Engineer: A tryptophan sits among leucine and phenylalanine side chains at this site on 4-hydroxybenzoyl-CoA thioesterase from Sporocytophaga. The binder is a nanobody, numbered sequentially.

Target: MGIVWHGNYLKFFEDGRDAFGKEFDLDFVELYSSQGYLTPLVTANCDYKRPLRLQEKAIVETTFVPTEAAKIIFDYKIYRDTPQGRELLTTGKTIQVFLKDGELSITNPDCYQQWKEKWLYKKG

Starting binder: QVQLQESGGGLVQAGGSLRLSCAASGSDFSSYYMGWYRQAPGKLRELVAAIYTSNNPIYADSVKGRFTISRDNAKNTVYLQMNSLKAEDTAVYYCNAFQLRFPGKSNYWGQGTQVTVSS

Co-folded model of the target and the binder:
């Protein structure tokens, strides 16, 4: 009683993606409004190692997984901070695809390819 | 979270070869985009080569065909094989480990190893 339901962890992943997007200029709302792409999830998995209790603060570490495919792949680690250190609670993965005009895009949208080139390939 | 130590630098004649190694400590080595950068005196640090999987290494145009990056995830090590060395390859070479991640640090750098190519 007083533990977070497993269904809420998908919302934590979403919060992680939103924070990641703000930090690295990957704005999913902008993809839709300026380029006409939706990015629905097609895969979400979650491995619950330890429960998160209500009222506990969680840290959602969101990592972009590089791929050549027209997909957005994130790995997640959810931690709580304790006086003894950071404790891993949950790991997860999500995969999004690109839809435009109701059709699956099998090629990377130009703005996404430009984003990857800026942040992954031209670093330094 | 990740510590990097380069080795294999030194003095070599033009046309010669060197192999740089970078040993990584820490967890999740296979999840990092590994790279080699170099910095010559008075110049900005520039990308030389990067690798996430062995199928898709990336090279600067100036080194294509001469340098080969590889990684061994079992040994937590990334390598740079440098062949047909030229004077303009003279620089300090830095190992880089990179994850695009938030929150947290995205880049880790080694201390560098000097490569000097004499004519």
């Amino acid at each position: 009683m007083g533990i977070v339901w497993h269904g809420n962890y998908l919302k934590f992943f979403e919060d992680g993606r939103d924070a990641f997007g703000k930090e690295f200029d990957l704005d999913f709302v902008e993809l839709y409004s300026s380029q006409g792409y939706l990015t629905p999830l097609v895969t979400a998995n979650c491995d619950y190692k330890r429960p998160l209790r209500l009222q506990e603060k969680a840290i959602v570490e969101t990592t972009f997984v590089p791929t050549e495919a027209a997909k957005i792949i994130f790995d997640y680690k959810i931690y709580r901070d304790t006086p003894q250190g950071r404790e891993l609670l949950t790991t997860g993965k999500t995969i999004q695809v690109f839809l435009k005009d109701g059709e699956l895009s099998i090629t990377n949208p130009d703005c996404y390819q430009q984003w990857k080139e800026k942040w992954l390939y031209k670093k330094g | 979270q990740v510590q990097l130590q380069e080795s294999g630098g030194g003095l070599v004649q033009a046309g010669g070869s060197l192999r740089l190694s970078c040993a990584a400590s820490g967890s999740d080595f296979s999840s990092y985009y590994m790279g080699w950068y170099r910095q010559a005196p008075g110049k900005l640090r520039e990308l030389v080569a990067a690798i996430y999987t062995s199928n898709n290494p990336i090279y600067a145009d100036s080194v294509k065909g001469r340098f080969t990056i590889s990684r061994d995830n079992a040994k937590n090590t990334v390598y740079l094989q440098m062949n047909s060395l030229k004077a303009e390859d003279t620089a300090v070479y830095y190992c880089n480990a990179f994850q695009l991640r938030f929150p947290g640090k995205s880049n880790y750098w080694g201390q560098g190893t000097q490569v000097t190519v004499s004519s």

Analyst: Every structure and binding outcome here comes from prediction, with nothing measured. That tryptophan is the target's Trp119. The binder's Leu100, in CDR3, nestles against it and target Phe20, Phe24, Phe64, Trp115 and Leu120. Edited residues are always the binder's, and their partners the target's. Each variant is compared with the reference, the best design so far.

Engineer: What about lysine 105 to arginine, at a CDR3 position with no stable contact?

Analyst: It is predicted to be neutral, so the reference stays. Arginine finds no lasting partner either.

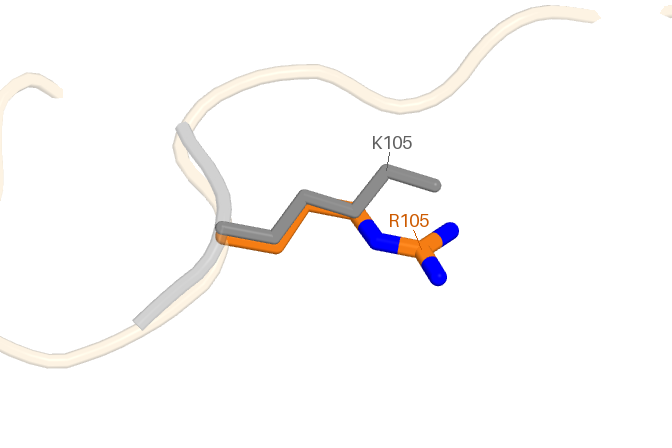
Lysine 105 to arginine, with the old side chain gray, the new orange, and no target residue (blue elsewhere) near enough to draw. Here and below, any dashes link polar atoms that lie close in one sampled model; the text counts only contacts that most of the models share.

Engineer: Suppose that edit joins tyrosine 33 to phenylalanine, tyrosine 52 to phenylalanine and serine 54 to aspartate. Tyr33 in CDR1 touches Tyr121, Tyr52 in CDR2 touches Pro66, and Ser54 is free.

Analyst: This variant is predicted to bind better and becomes the reference. Phe33 adds Pro66 and Leu120, Phe52 keeps Pro66, Asp54 grazes Thr67, and Arg105 reaches Phe24. Shedding hydroxyls may suit this nonpolar surface, though no edit can take sole credit.

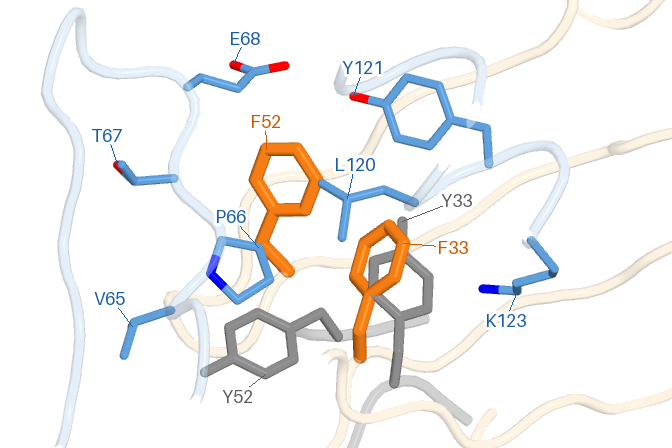
Tyrosines 33 and 52 to phenylalanine, near target Pro66, Leu120 and Tyr121.

Engineer: And aspartate 54 to threonine, leucine 100 to valine, arginine 101 to glutamate and proline 103 to methionine? Leu100 fills the pocket, Arg101 and Pro103 lie against Glu61, and Asp54 grazes Thr67.

Analyst: It is predicted to bind far worse, with no reliable placement. Valine may underfill the pocket, and glutamate could repel Glu61.

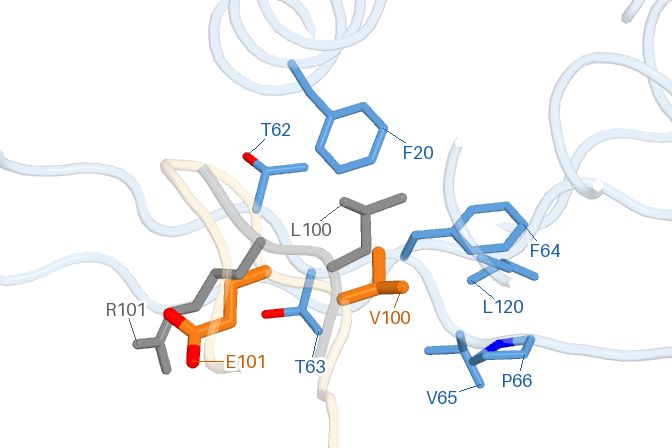
Leucine 100 to valine and arginine 101 to glutamate, overlaid on the reference pose near target Phe20, Thr63 and Phe64.

Engineer: Take asparagine 56 to leucine, phenylalanine 98 to tyrosine, phenylalanine 102 to leucine and arginine 105 to lysine. Asn56 brushes Glu68, Phe98 meets Leu120 and Lys123, Phe102 covers Ala19, Phe20 and Glu23, and Arg105 touches Phe24.

Analyst: The set is predicted to be deleterious. Tyr98 adds a hydrogen bond to Trp119's backbone and Leu102 keeps its partners, but Leu56 loses contact and Lys105 only skims the target. Thinner packing may be responsible.

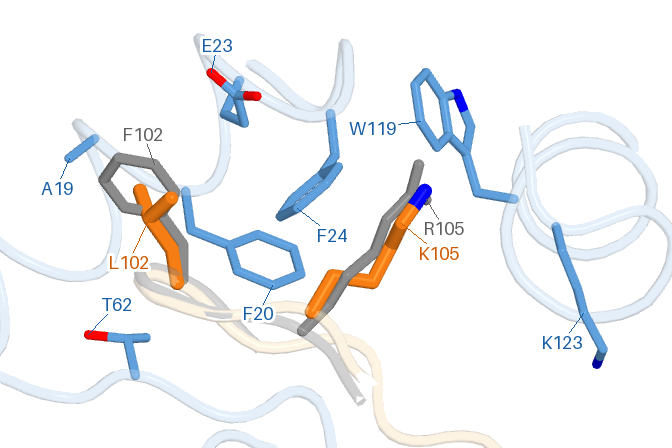
Phenylalanine 102 to leucine and arginine 105 to lysine, beside target Phe20, Glu23 and Phe24.

Engineer: How about phenylalanine 33 to tyrosine, phenylalanine 52 to asparagine, phenylalanine 98 to lysine and leucine 100 to threonine? These cover Pro66, Leu120 and the pocket.

Analyst: That variant is predicted to bind far worse. The binder shifts, Asn52 leaves Pro66, and Thr100 loses Phe24, Trp115 and Leu120. Polar side chains probably suit this greasy surface poorly.

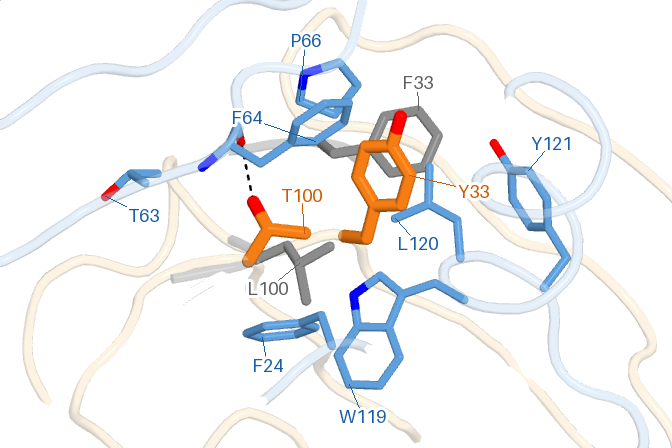
Leucine 100 to threonine and phenylalanine 33 to tyrosine, near target Phe64, Pro66 and Trp119.

Engineer: Consider phenylalanine 33 to isoleucine, asparagine 56 to leucine, proline 57 to glycine and arginine 105 to aspartate. Only Phe33, spanning Pro66, Leu120 and Tyr121, and Arg105, on Phe24, have firm contacts.

Analyst: Together they are predicted to be deleterious. Leu56 rests on Glu68, but Ile33 retains only Pro66 and Asp105 loses Phe24. The lost coverage may explain it.

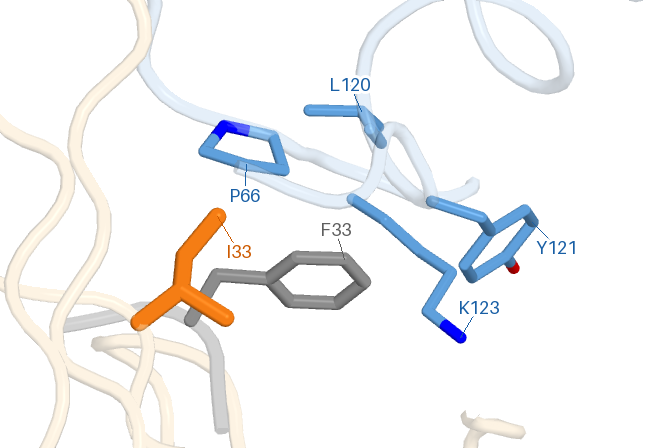
Phenylalanine 33 to isoleucine, by target Pro66, Leu120 and Tyr121.

Engineer: What does arginine 105 to lysine do alone, where arginine lies on Phe24?

Analyst: It is predicted to bind far worse. Lysine loses Phe24, perhaps because it lacks arginine's flat guanidinium group. The two were equivalent in the starting design, so the preference seems to depend on context.

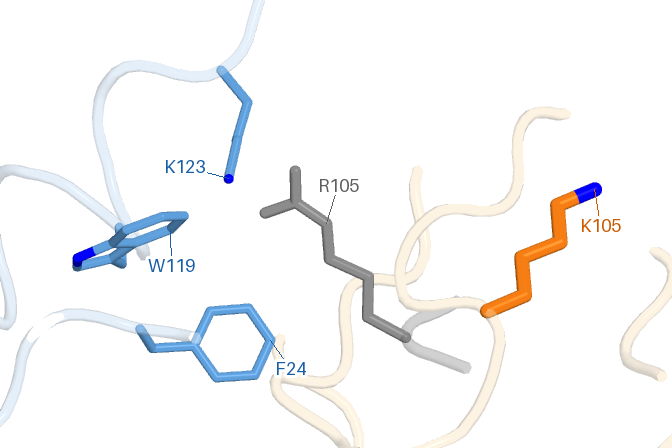
Arginine 105 to lysine, near target Phe24, Trp119 and Lys123.

Engineer: And leucine 100 to isoleucine, within the aromatic pocket?

Analyst: The edit is predicted to be strongly deleterious. Isoleucine keeps the backbone hydrogen bond to Phe64 but misses Trp115, and the binder's Arg105 leaves Phe24. Branching nearer the backbone probably limits its reach.

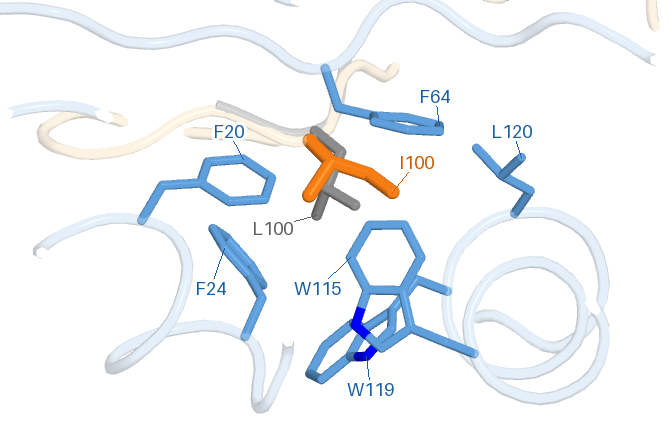
Leucine 100 to isoleucine, among target Phe20, Phe64, Trp115 and Trp119.

Engineer: What of arginine 101 to serine with proline 103 to arginine? Both touch Glu61, and Arg101 also touches Thr63.

Analyst: The pair is predicted to be neutral, leaving the reference unchanged. Ser101 hydrogen-bonds to Thr63, while Arg103 brushes Ile59, Val60 and Glu61. Gains and losses may cancel.

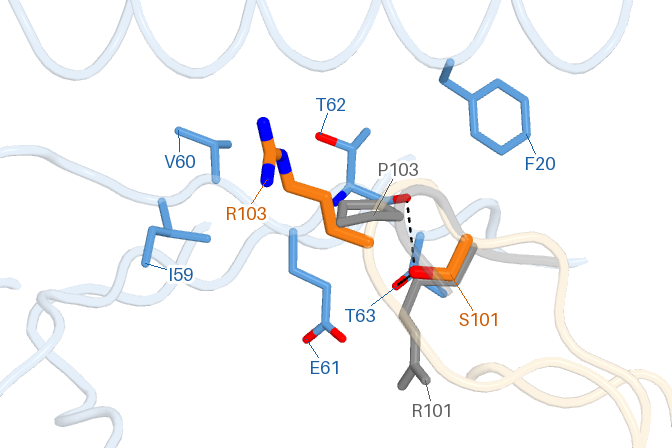
Arginine 101 to serine and proline 103 to arginine, along target Glu61 and Thr63.

Engineer: Take phenylalanine 33 to valine, leucine 100 to methionine, phenylalanine 102 to histidine and asparagine 107 to serine. Phe33, Leu100 and Phe102 hold the hydrophobic surface, while Asn107 grazes Lys123.

Analyst: This one is predicted to bind far worse. Met100 keeps the pocket contacts and His102 hydrogen-bonds to Glu23, but Val33 hardly reaches Leu120 and the binder shifts. Losing the ring at 33 may contribute.

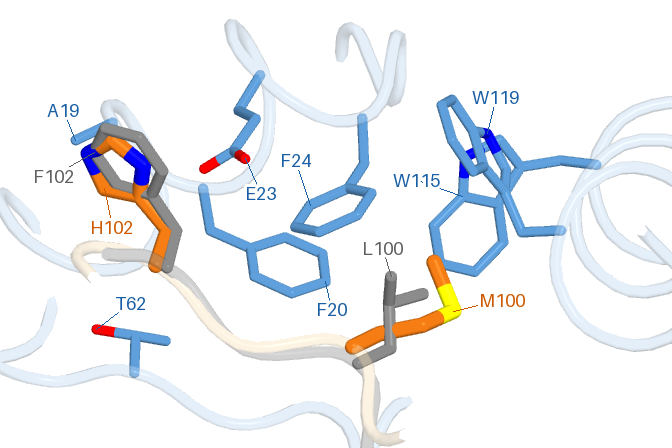
Leucine 100 to methionine and phenylalanine 102 to histidine, near target Phe20, Glu23 and Trp119.

Engineer: How does phenylalanine 52 to arginine fare, given the ring's contact with Pro66?

Analyst: It is predicted to be strongly deleterious. Arginine gains a salt bridge to Glu68 and a hydrogen bond to Tyr121, which apparently cannot replace packing on proline. The binder's Tyr37 and Asn96 also lose hydrogen bonds to Lys123.

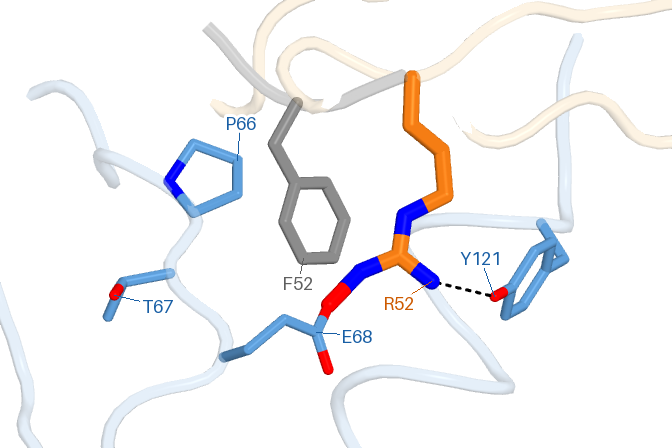
Phenylalanine 52 to arginine, beside target Pro66, Glu68 and Tyr121.

Engineer: And aspartate 54 to leucine with phenylalanine 98 to tyrosine? Asp54 skims Thr67, and Phe98 meets Leu120 and Lys123.

Analyst: The variant is predicted to bind worse. Leu54 finds no partner, and Tyr98 trades Leu120 for a hydrogen bond to Trp119's backbone. Either could be responsible.

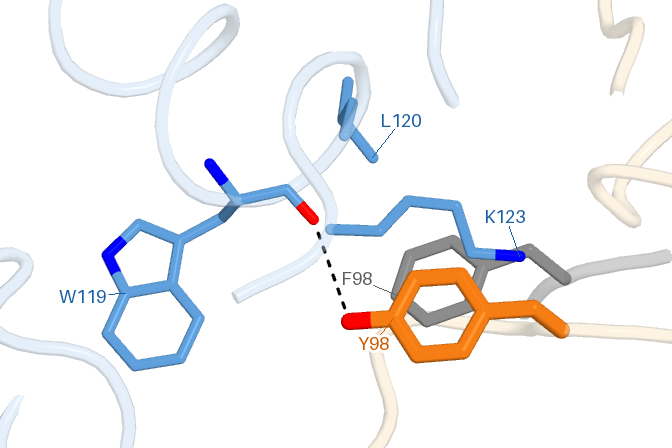
Phenylalanine 98 to tyrosine, near target Trp119, Leu120 and Lys123.

Engineer: What about phenylalanine 33 to tryptophan, between Pro66, Leu120 and Tyr121?

Analyst: That is predicted to be deleterious. Tryptophan loses Tyr121, suggesting the larger ring fits less snugly.

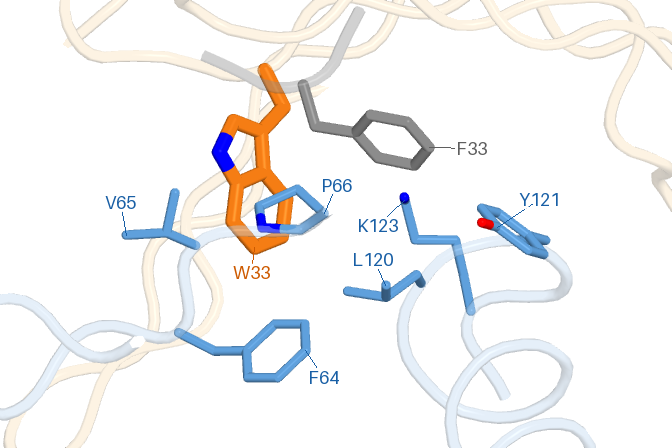
Phenylalanine 33 to tryptophan, by target Pro66, Leu120 and Tyr121.

Engineer: And serine 31 to threonine, at a CDR1 position without a lasting contact?

Analyst: It is predicted to bind far better and becomes the reference. Thr31 settles against Thr63 and Asp75, its added methyl probably filling a gap. The binder's Asp28 regains a salt bridge to Lys77, and its Thr53 forms a backbone hydrogen bond with Pro66.

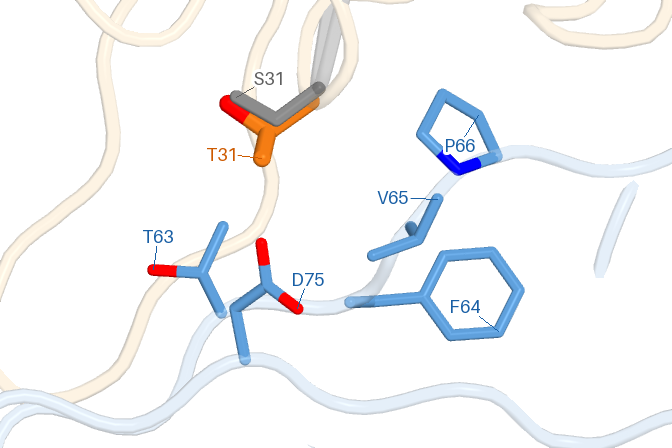
Serine 31 to threonine near target Thr63 and Asp75, with the old binder overlaid on the new pose.

Engineer: Consider glutamine 99 to tyrosine with proline 103 to arginine. They touch Thr63 and Glu61, respectively.

Analyst: The pair is predicted to bind far worse. Tyr99 keeps Thr63 and Arg103's backbone bonds to Glu23, but the binder's Thr31 loses Thr63. Arg103 was tolerated alongside Ser101, so crowding by tyrosine is plausible, though not isolated.

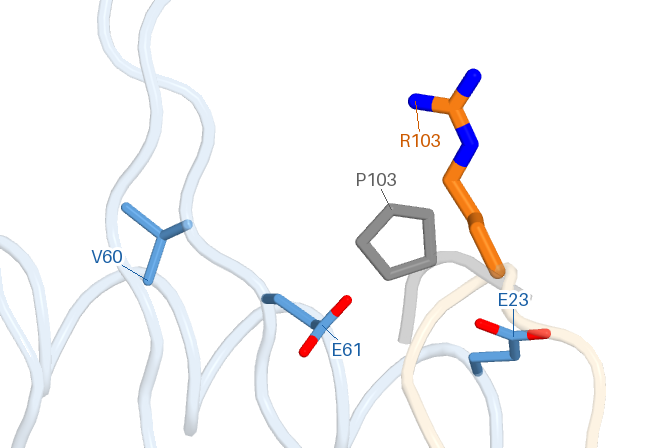
Proline 103 to arginine, near target Glu23, Val60 and Glu61.

Engineer: How about tyrosine 32 to isoleucine, phenylalanine 33 to glycine, asparagine 56 to leucine and phenylalanine 102 to histidine? Tyr32 and Phe33 border Pro66, Asn56 touches Glu68, and Phe102 covers Phe20.

Analyst: These are predicted to be strongly deleterious, and no dependable binding arrangement emerges. Too much aromatic packing may disappear at once.

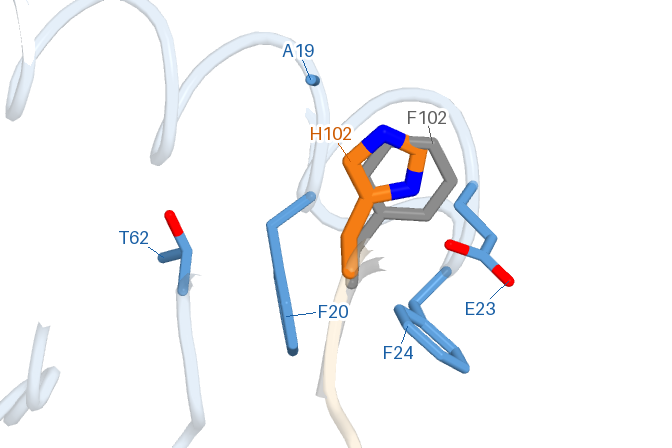
Phenylalanine 102 to histidine, by target Ala19, Phe20 and Glu23.

Engineer: And phenylalanine 98 to threonine with asparagine 107 to aspartate? Phe98 rests on Leu120, while Asn107 is free.

Analyst: This variant is predicted to bind better and becomes the reference. Thr98 only brushes Trp119 and Leu120, and Asp107 has no stable partner, so the contacts do not explain the gain.

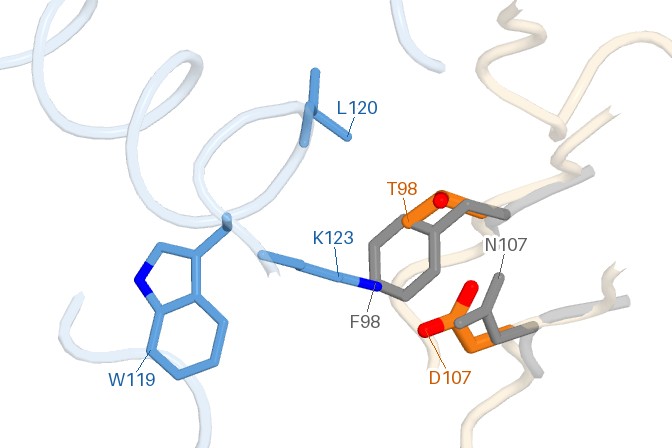
Phenylalanine 98 to threonine and asparagine 107 to aspartate, near target Trp119, Leu120 and Lys123.

Engineer: Which design is best overall?

Analyst: That last reference, which is predicted to bind far better than the start. It carries Thr31, Phe33, Phe52, Asp54, Thr98, Arg105 and Asp107.

Final binder: QVQLQESGGGLVQAGGSLRLSCAASGSDFSTYFMGWYRQAPGKLRELVAAIFTDNNPIYADSVKGRFTISRDNAKNTVYLQMNSLKAEDTAVYYCNATQLRFPGRSDYWGQGTQVTVSS

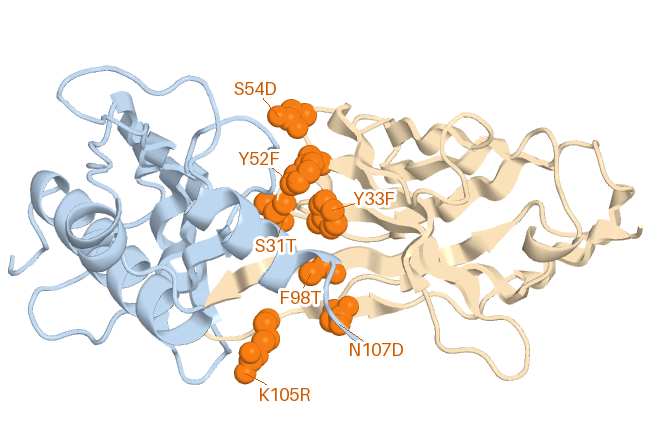
The final complex, with the target pale blue, the binder pale orange and changed side chains as orange spheres.

Engineer: What does this target want from a binder?

Analyst: The predictions favor leucine at binder position 100 in the Trp119 pocket and phenylalanine at 102 over Phe20, their backbones hydrogen-bonded to target Phe64 and Thr62. Around them, they favor phenylalanines at 33 and 52 against Pro66, threonine at 31 against Thr63, and arginine at 105 on Phe24, where it finally also pairs with Glu23. Position 98 needs no ring, and 101 and 103 tolerate some change. They disfavor branching near the backbone at 100, smaller or bulkier side chains at 33, and trading nonpolar packing at 52 for a salt bridge.